A binder to this site on a putative cupin superfamily protein from Pseudomonadota must deal with a chemically mixed surface. Acidic and aromatic side chains sit together on the strands, a neighbouring loop presents prolines, and a basic helical segment lies near the end of the chain. All structures and effects on binding described here come from computation, with no experimental measurement behind them.

Target sequence: MPTRLCRAAALTAALILTSTAYGEVIKPIKSSRAEIAGAIFSKPGVSVEHGPDGTSSTDAPVHTSADGAFQTGMYKSGPFREEIAASPGFPYEEFLYFVSGGVRLTSSDGSSMTVRAGESVTIPKGWSGVFETKGYTKIYVIYDAAAASRK

Starting binder sequence: QKLSLRSQIMEELLKIANALNAIVKSIKKILEDLIENAESEKNLKKYEKAMEKLMKIVDIFGKFDSAVKKGYRH

Backbone model:
């Protein structure tokens, strides 16, 4: 049978856990029109990368789930061309909505499409081909099953 | 299709990341089985401590995997 000191410690631990849970309310995360128009890229926490030709990219993450599988954010890039090999292919599921600019996607069979501002595309995991752009800004949603299965 | 040097390096890094994830998953399954079937408190504590160390390795490999995949947003 626990002593009064053991019971007090258990009640204190329960109160601490309750207070912690109460103080960490989960809230939705809004991206305003101004943020989507570009202001999100001036906020703290963005990642800027510079390529060898002076081309840059900026990642503005909005949310990543606790297991890392679900990721939302915005991304902008200057011009580039990237070849994605068939094995293993594109490494996750990605939804892309283009706010400005766009992309040309050429699949391994030679078929191609152009996705422009105001349009979206979903690239399934395993896709191979060529992703090329003269620059863009996008809203992205990523599902990475490998991140979830690690946890 | 012909791959640039950059694309070849990214392909290999992703293969390495996938192999590391597979190795960790295999070790995790072994430790889960050992924990479930532990015959003594002493052995259970040993296996649970090994699992704690594995989960730290999982975090490191997850950061590597994330860094490799960041290149695919380029």
């Amino acid at each position: 049978m626990p002593t009064r000191l053991c019971r007090a410690a258990a009640l204190t631990a329960a109160l601490i856990l309750t207070s912690t849970a109460y103080g960490e309310v989960i809230k939705p995360i809004k991206s305003s029109r101004a943020e989507i128009a570009g202001a999100i890229f001036s906020k703290p926490g963005v990642s800027v990368e510079h390529g060898p030709d002076g081309t840059s990219s900026t990642d503005a993450p909005v949310h990543t789930s606790a297991d890392g599988a679900f990721q939302t954010g915005m991304y902008k890039s200057g011009p580039f061309r990237e070849e994605i090999a068939a094995s293993p292919g594109f490494p996750y599921e990605e939804f892309l909505y283009f706010v400005s600019g766009g992309v040309r996607l050429t699949s391994s069979d030679g078929s191609s499409m152009t996705v422009r501002a105001g349009e979206s595309v979903t690239i399934p995991k395993g896709w191979s081909g060529v992703f090329e752009t003269k620059g863009y800004t996008k809203i992205y949603v990523i599902y990475d099953a490998a991140a979830a299965s690690r946890k | 299709q012909k791959l640039s040097l950059r694309s070849q390096i990214m392909e290999e890094l992703l293969k390495i990341a996938n192999a590391l994830n597979a190795i960790v998953k295999s070790i995790k399954k072994i430790l889960e089985d050992l924990i479930e079937n532990a015959e003594s408190e002493k052995n259970l504590k040993k296996y649970e401590k090994a699992m704690e160390k594995l989960m730290k390795i999982v975090d490191i490999f997850g950061k590597f995997d994330s860094a490799v995949k960041k290149g695919y947003r380029h």

The binder is a 74-residue miniprotein with two helices. Its N-terminus and first helix run from target Glu82 and Glu83, past the proline loop, to target Arg150 and Lys151. Its second helix forms salt bridges with target Asp144 and Arg150, and its C-terminal tail lies against the strands. The variants form a ranked series, each made from the best design so far and compared with it.

## Step 1: E11Y/K69H

Assuming the binder acquires E11Y/K69H, the complex is predicted to be far less stable. In the starting design, Glu11 of the first helix rests on target Ala85, while Lys69 of the second lies against target Pro91 and Tyr92 and pairs with Asp144. The variant cannot be placed reliably on the target. Loss of the salt bridge is a plausible cause, but the two changes are not separated, and neither is kept.

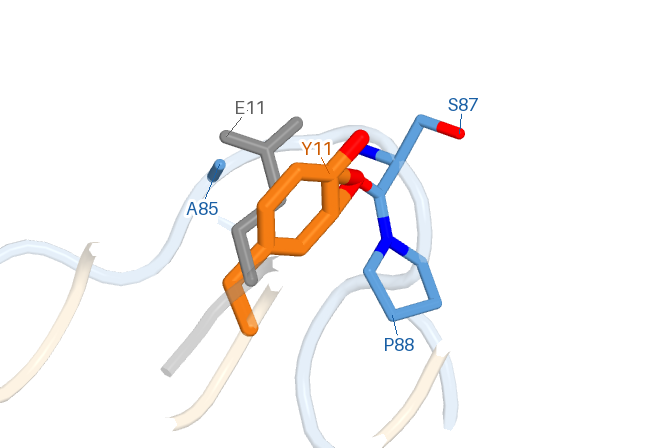
E11Y near target Ala85, Ser87 and Pro88, with the old side chain in gray, the new one in orange and target residues in blue. In every panel, a dashed line is a polar contact in that particular model; the text counts only contacts that most of the models share.

## Step 2: L3P/R6A

L3P/R6A appears to impair predicted binding and is set aside. Binder Leu3, in the N-terminal loop, contacts target Ala85, and binder Arg6, in the first helix, forms a salt bridge with target Glu82. Alanine cannot supply that charge and proline restricts the backbone. Either could matter, though the variant yields no dependable arrangement to inspect.

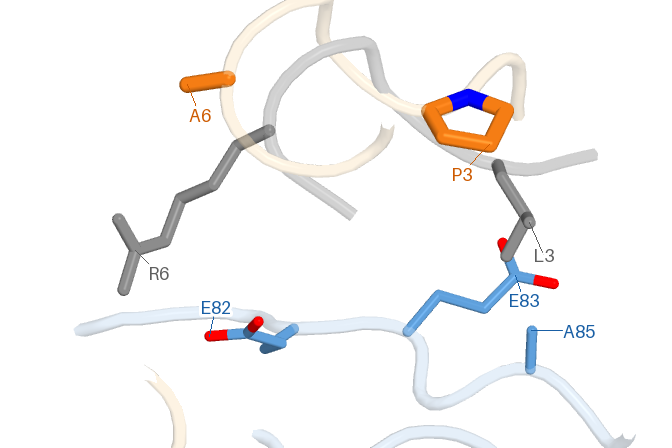
L3P/R6A with target Glu82, Glu83 and Ala85.

## Step 3: K15R

For K15R, the computed verdict is essentially unchanged binding. Lys15 of the binder's first helix lies against target Pro88, whereas arginine hydrogen-bonds to the backbone of target Ser87. Binder Lys69 also gains a backbone hydrogen bond with target Tyr92. The exchange seems to bring no net benefit, and Lys15 stays.

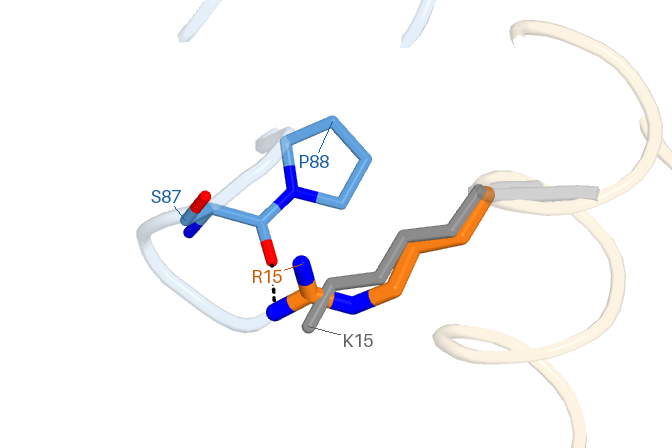
K15R beside target Ser87 and Pro88.

## Step 4: K25V

If the binder undergoes K25V, its complex is expected to form more readily. Lys25, in the first helix, only grazes target Ser149, but valine settles against it. A compact, uncharged side chain probably suits this spot beside the target's basic end. Elsewhere, binder Met10 and His74 gain contact with target Glu82, and binder Arg73 loses a backbone hydrogen bond to target Tyr136. K25V is carried forward.

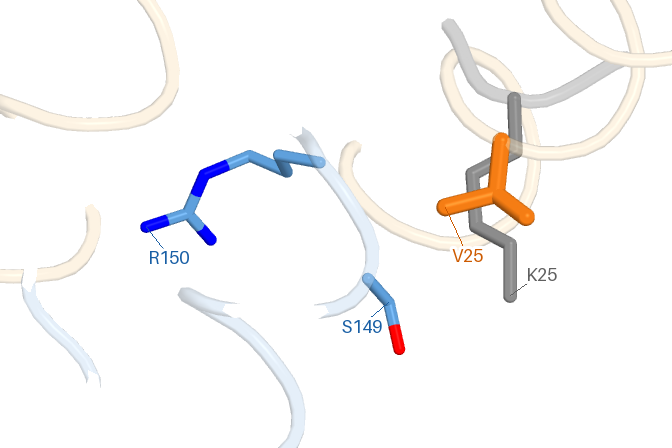
K25V beside target Ser149 and Arg150.

## Step 5: K28M/H74R

For K28M/H74R, the model expects binding to fall sharply. Lys28 of the first helix donates a hydrogen bond to the backbone of target Lys151, which a methionine side chain cannot do. The binder's terminal His74 sits against target Phe80, Glu82 and Phe131, a partly aromatic setting that may accommodate arginine poorly. Both explanations are tentative because the variant's placement is uncertain. The pair is dropped.

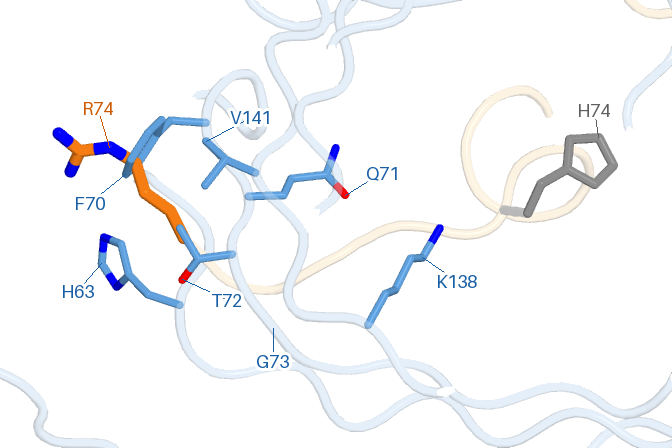
H74R, with the variant laid onto the earlier design's pose, near target Phe70, Gln71 and Lys138.

## Step 6: R6Q/E11L

The R6Q/E11L mutant looks like a setback in predicted binding and is not retained. Binder Leu11 touches target Ala85 as glutamate did, but Gln6 gives up the salt bridge to target Glu82 and merely brushes target Pro52. Binder Ser4 and Ser7 also lose their hydrogen bonds with target Glu83. Together with step 2, this suggests that Arg6 secures this end of the binder, although it never changes alone.

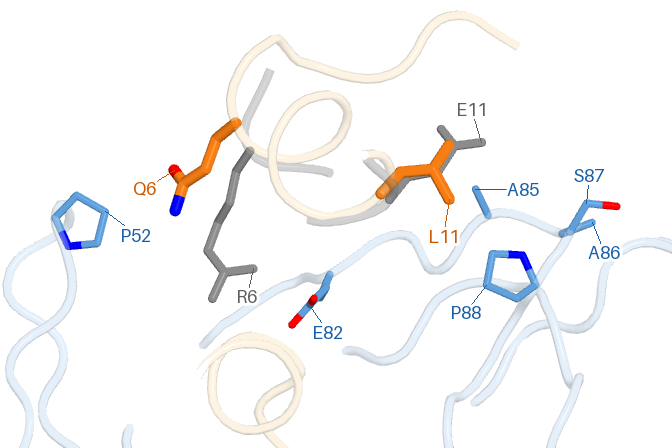
R6Q/E11L with target Pro52, Glu82, Ala85 and Pro88.

## Step 7: K69W/Y72V

With K69W/Y72V in the binder, the modelled complex is much less stable and has no well-defined geometry. Tryptophan removes the charge that binder Lys69 offers target Asp144. Valine, a turn further along the second helix, is probably too short to cover target Ile84, Phe90 and Pro91 as Tyr72 does. Either loss could explain the result, and both original residues stay.

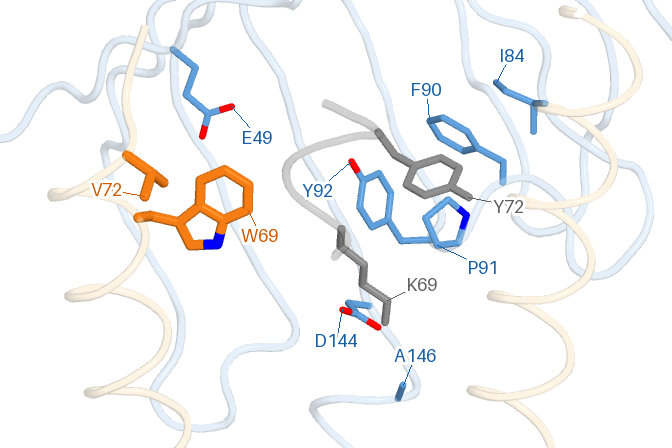
K69W/Y72V, with the variant laid onto the earlier design's pose, near target Ile84, Phe90, Pro91, Tyr92 and Asp144.

## Step 8: E11Y/K69Y

E11Y/K69Y appears in the calculation to impair binding severely and is discarded. As in step 1, no trustworthy complex emerges. A ring at binder position 69 may be no substitute for lysine's pairing with target Asp144, but both steps also put a bulky tyrosine at position 11, facing target Ala85, so the cause remains unresolved.

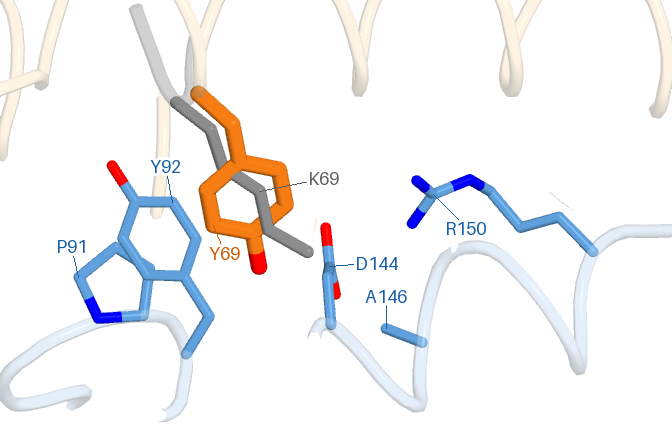
K69Y among target Pro91, Tyr92, Asp144 and Arg150.

## Step 9: S7A/E11A

The prediction for S7A/E11A is improved binding, and both changes are carried forward. Binder Ala7 loses serine's hydrogen bond to the backbone of target Glu83 but stays against that residue, and binder Ser4 gains a hydrogen bond to it. Ala11 only skims target Ala85, Ser87 and Pro88. Binder Met10 leaves target Glu82, and binder Arg73 loses its bond to target Gln71 and its packing against Tyr75. The contacts alone do not explain the gain; alanine's small size and preference for helices may contribute.

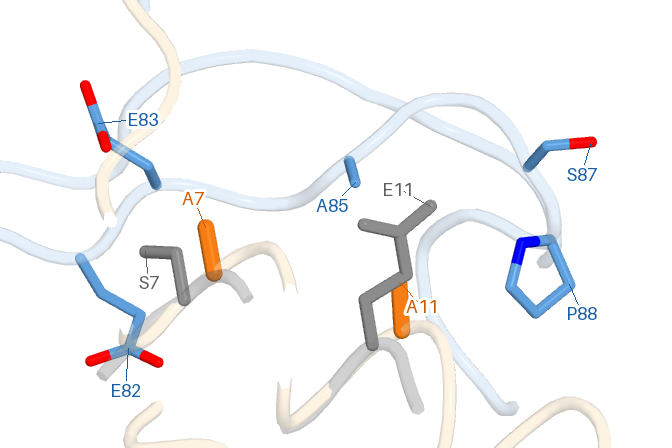
S7A/E11A with target Glu83, Ala85, Ser87 and Pro88.

## Step 10: A7N/L14Y

If the binder takes on A7N/L14Y, the complex is predicted to form far less readily. Both first-helix residues keep their packing and add a hydrogen bond to the target backbone, Asn7 at target Glu83 and Tyr14 at target Pro91. However, binder Ser4 loses its hydrogen bonding to Glu83. The larger side chains may displace the binder's N-terminus, costing more than the new bonds return. Neither is kept.

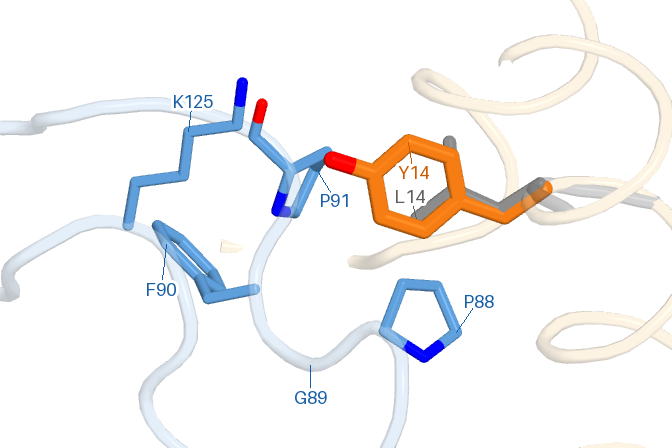
L14Y beside target Pro88, Gly89, Phe90 and Pro91.

## Step 11: F61V/H74F

For F61V/H74F, binding is expected to rise. In the best design so far, binder His74 touches target Phe90 and hydrogen-bonds to Glu94 and Lys138. Phenylalanine instead nestles among target Phe80, Glu82, Ile84, Phe90 and Phe131, keeping the backbone hydrogen bonds to Tyr136 and Lys138. Filling this largely nonpolar pocket is a likely benefit. F61V may also contribute: in the second helix, Phe61 has no lasting target contact, whereas valine lightly touches target Arg150. Binder Val25 now reaches Arg150 too, and binder Arg73 regains target Gln71. Both changes are carried forward.

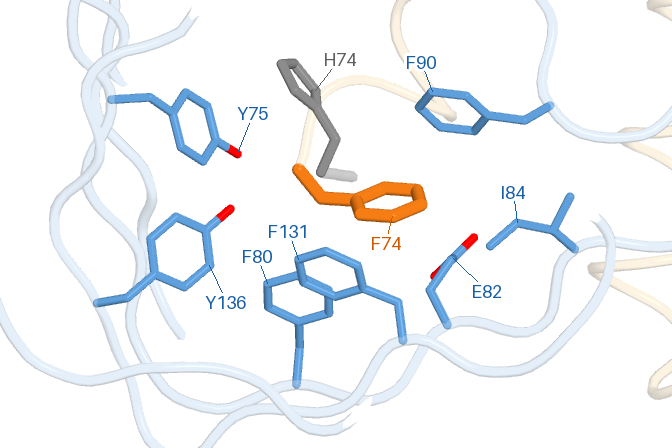
H74F among target Phe80, Glu82, Ile84, Phe90 and Phe131.

## Step 12: L14E/F74I

The L14E/F74I mutant looks about even in predicted binding and is not adopted. Binder Glu14 lies on target Pro88 and Pro91 as leucine does. Ile74 keeps target Phe90, Phe131 and the backbone bond to Tyr136, while binder Arg73 loses hydrogen bonds to target Gln71, Tyr75 and Tyr140. Why these thinner contacts carry no evident cost is unclear.

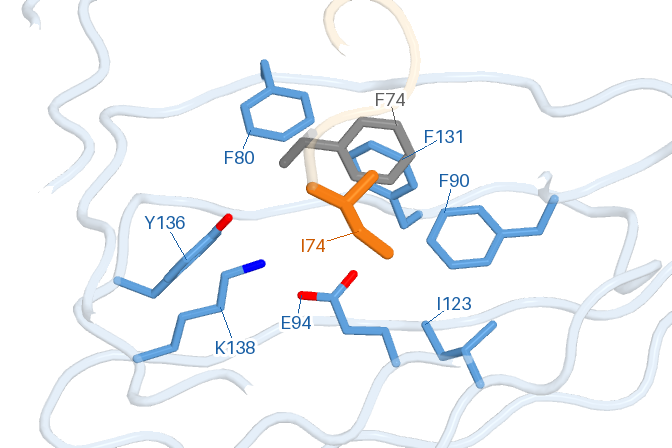
F74I with target Phe80, Phe90, Phe131 and Tyr136.

## Step 13: G62A

Assuming the binder acquires G62A, the computed complex is about as stable as before. The added methyl group turns a glancing contact between the second helix and target Arg150 into firmer packing, apparently too small an addition to matter. Gly62 stays.

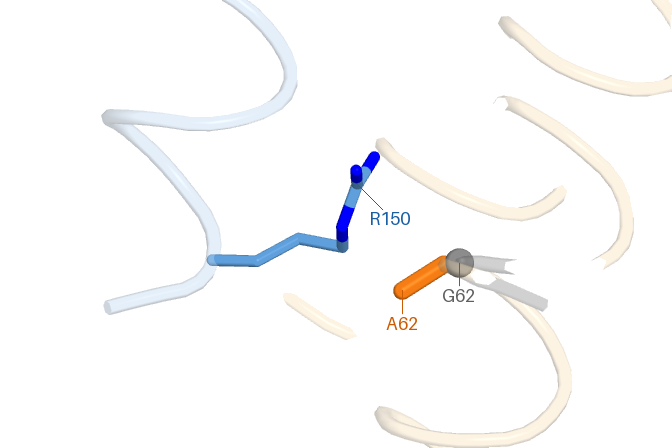
G62A beside target Arg150.

## Step 14: V61H/F74R

V61H/F74R appears to weaken modelled binding and is dropped. Binder His61 rests against target Arg150. Arg74 leaves target Phe80, Ile84 and Phe131, hydrogen-bonds to Tyr92 and pairs with Glu94, but comes close to the like charge of Lys138. Binder Arg73 shifts from target Asp59 and Gln71 toward Phe80 and Glu82, and binder Tyr72 loses target Phe90. The new salt bridge may not repay this rearrangement of the tail.

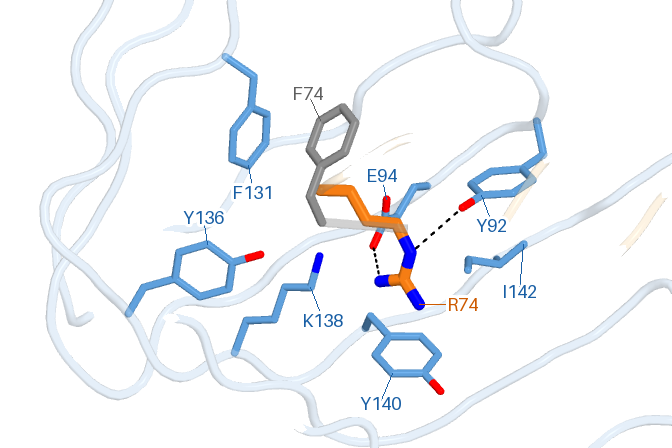
F74R with target Tyr92, Glu94, Phe131 and Lys138.

## Step 15: V25Y/K28T

For V25Y/K28T, the computed verdict is weaker binding, so neither change is kept. Binder Val25 fits against target Ser149 and Arg150, whereas tyrosine scarcely meets Ser149. Thr28 loses lysine's light contact with target Arg150 and Lys151, and binder Asn21 loses a hydrogen bond to Ser149. Too much bulk at position 25 or too little reach at 28 could loosen this patch.

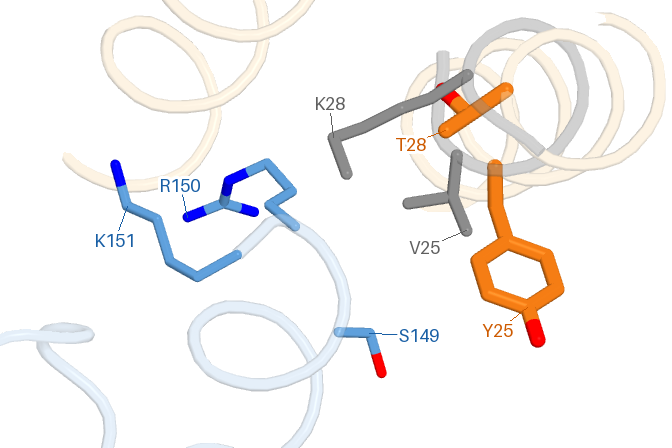
V25Y/K28T with target Ser149, Arg150 and Lys151.

## Step 16: K28Q/D65E

If the binder undergoes K28Q/D65E, the complex is expected to form much less readily. Gln28 still brushes target Lys151. In the second helix, Glu65 keeps aspartate's salt bridge to target Arg150 and its proximity to the like-charged Asp144, but no longer packs against Arg150. Binder Asn21 and Val25 lose their interactions with target Ser149, and binder Lys69 its packing with target Tyr92. The longer acid may upset the local spacing, though its effect is not isolated. The pair is discarded.

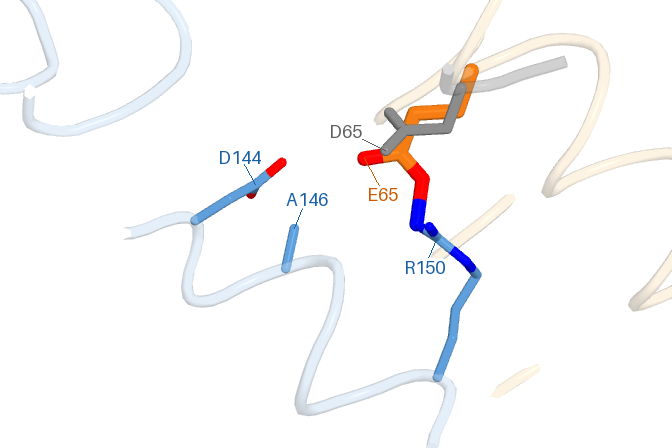
D65E near target Asp144, Ala146 and Arg150.

## Step 17: K28W

For K28W alone, the model expects binding to fall. Tryptophan finds no consistent partner on the target, and binder Val25 loses contact with target Arg150. Lys28, which stays, thus seems more useful than its faint contacts imply, perhaps because its flexible, charged side chain can reach polar groups at the target's chain end.

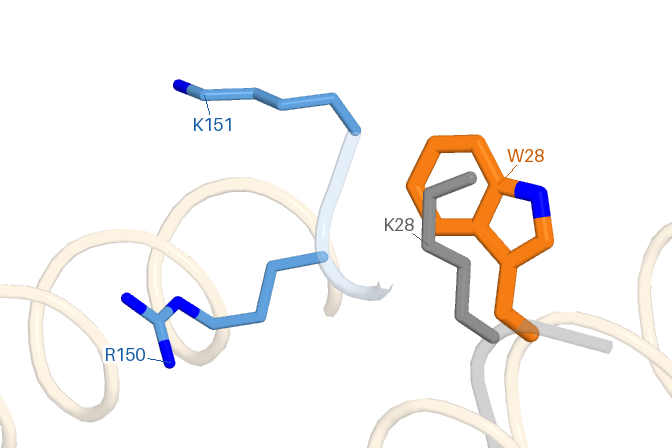
K28W near target Arg150 and Lys151.

## Step 18: K28W/F74M

The K28W/F74M mutant looks like a loss in predicted binding and is set aside. Binder Trp28 again lacks a partner, and Val25 parts from target Ser149 and Arg150. Met74 retains target Ile84, Phe90 and Phe131 but loses Phe80, Glu82 and Lys138, while binder Arg73 trades its bond to target Gln71 for packing against Tyr75. Since K28W is unfavorable by itself, methionine cannot be assigned a cost.

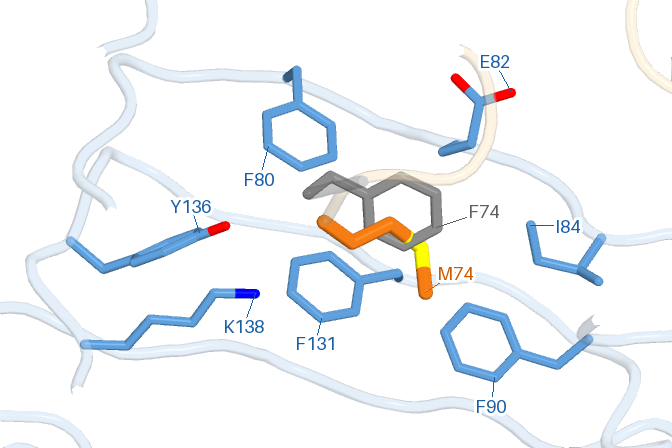
F74M among target Phe80, Ile84, Phe90 and Phe131.

## Step 19: R73K

With R73K in the binder's tail, the complex is predicted to be about as stable as before. Lysine preserves the salt bridge to target Asp59 and the hydrogen bonds with Tyr75 and Tyr140. It loses target Gln71 but packs against Asp59 and Tyr140. Either long cation seems to serve, and Arg73 stays.

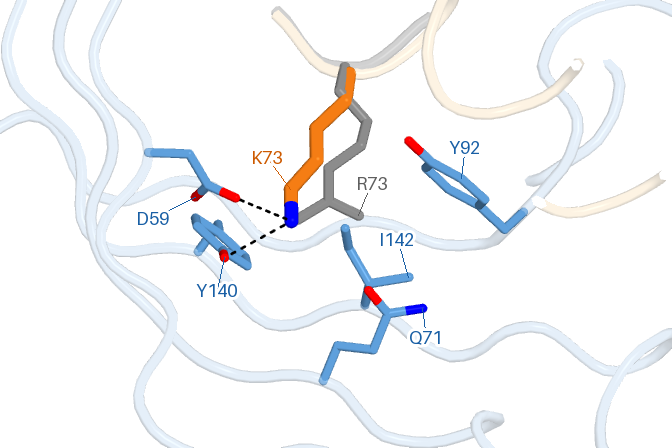
R73K with target Asp59, Gln71 and Tyr140.

## The resulting design and the target's preferences

The best design overall is that of step 11. It carries S7A/E11A/K25V/F61V/H74F, has a confidently modelled interface and is predicted to bind far better than the start.

Final binder sequence: QKLSLRAQIMAELLKIANALNAIVVSIKKILEDLIENAESEKNLKKYEKAMEKLMKIVDIVGKFDSAVKKGYRF

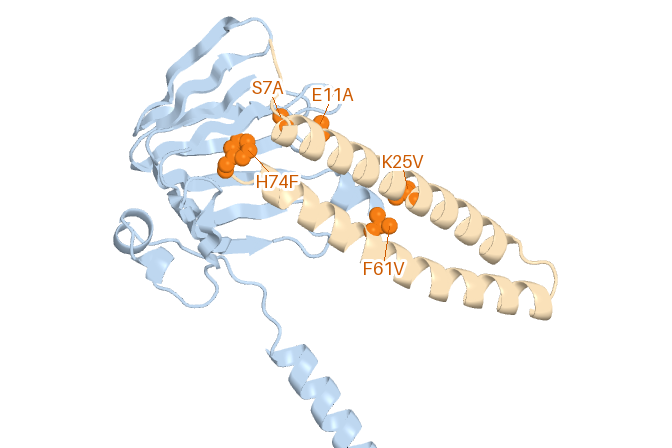
The whole final complex, with the target in pale blue, the binder in pale orange and side chains that differ from the start as orange spheres.

The predictions favor nonpolar packing flanked by matched charges. Binder Phe74 and Tyr72 cover the hydrophobic surface around target Ile84 and Phe90, with Leu14 on the neighbouring prolines, although isoleucine at 74 and glutamate at 14 are tolerated together. Binder Arg6, Asp65, Lys69 and a cation at 73 pair with target Glu82, Arg150, Asp144 and Asp59, respectively. Along the first helix, the favored side chains are compact: alanines at 7 and 11, with Ser4 bonded to target Glu83, and valine at 25 against target Ser149 and Arg150. Lysine is preferred at 28.

The predictions argue against tryptophan at binder position 28. On the less direct evidence of paired changes, they also disfavor removing the charge at 6 or 69, lengthening Asp65, shrinking Tyr72, placing tyrosine at 11, 14 or 25, and putting arginine at 74. Added hydrogen bonds or salt bridges are best avoided here when they come at the expense of neighbouring contacts.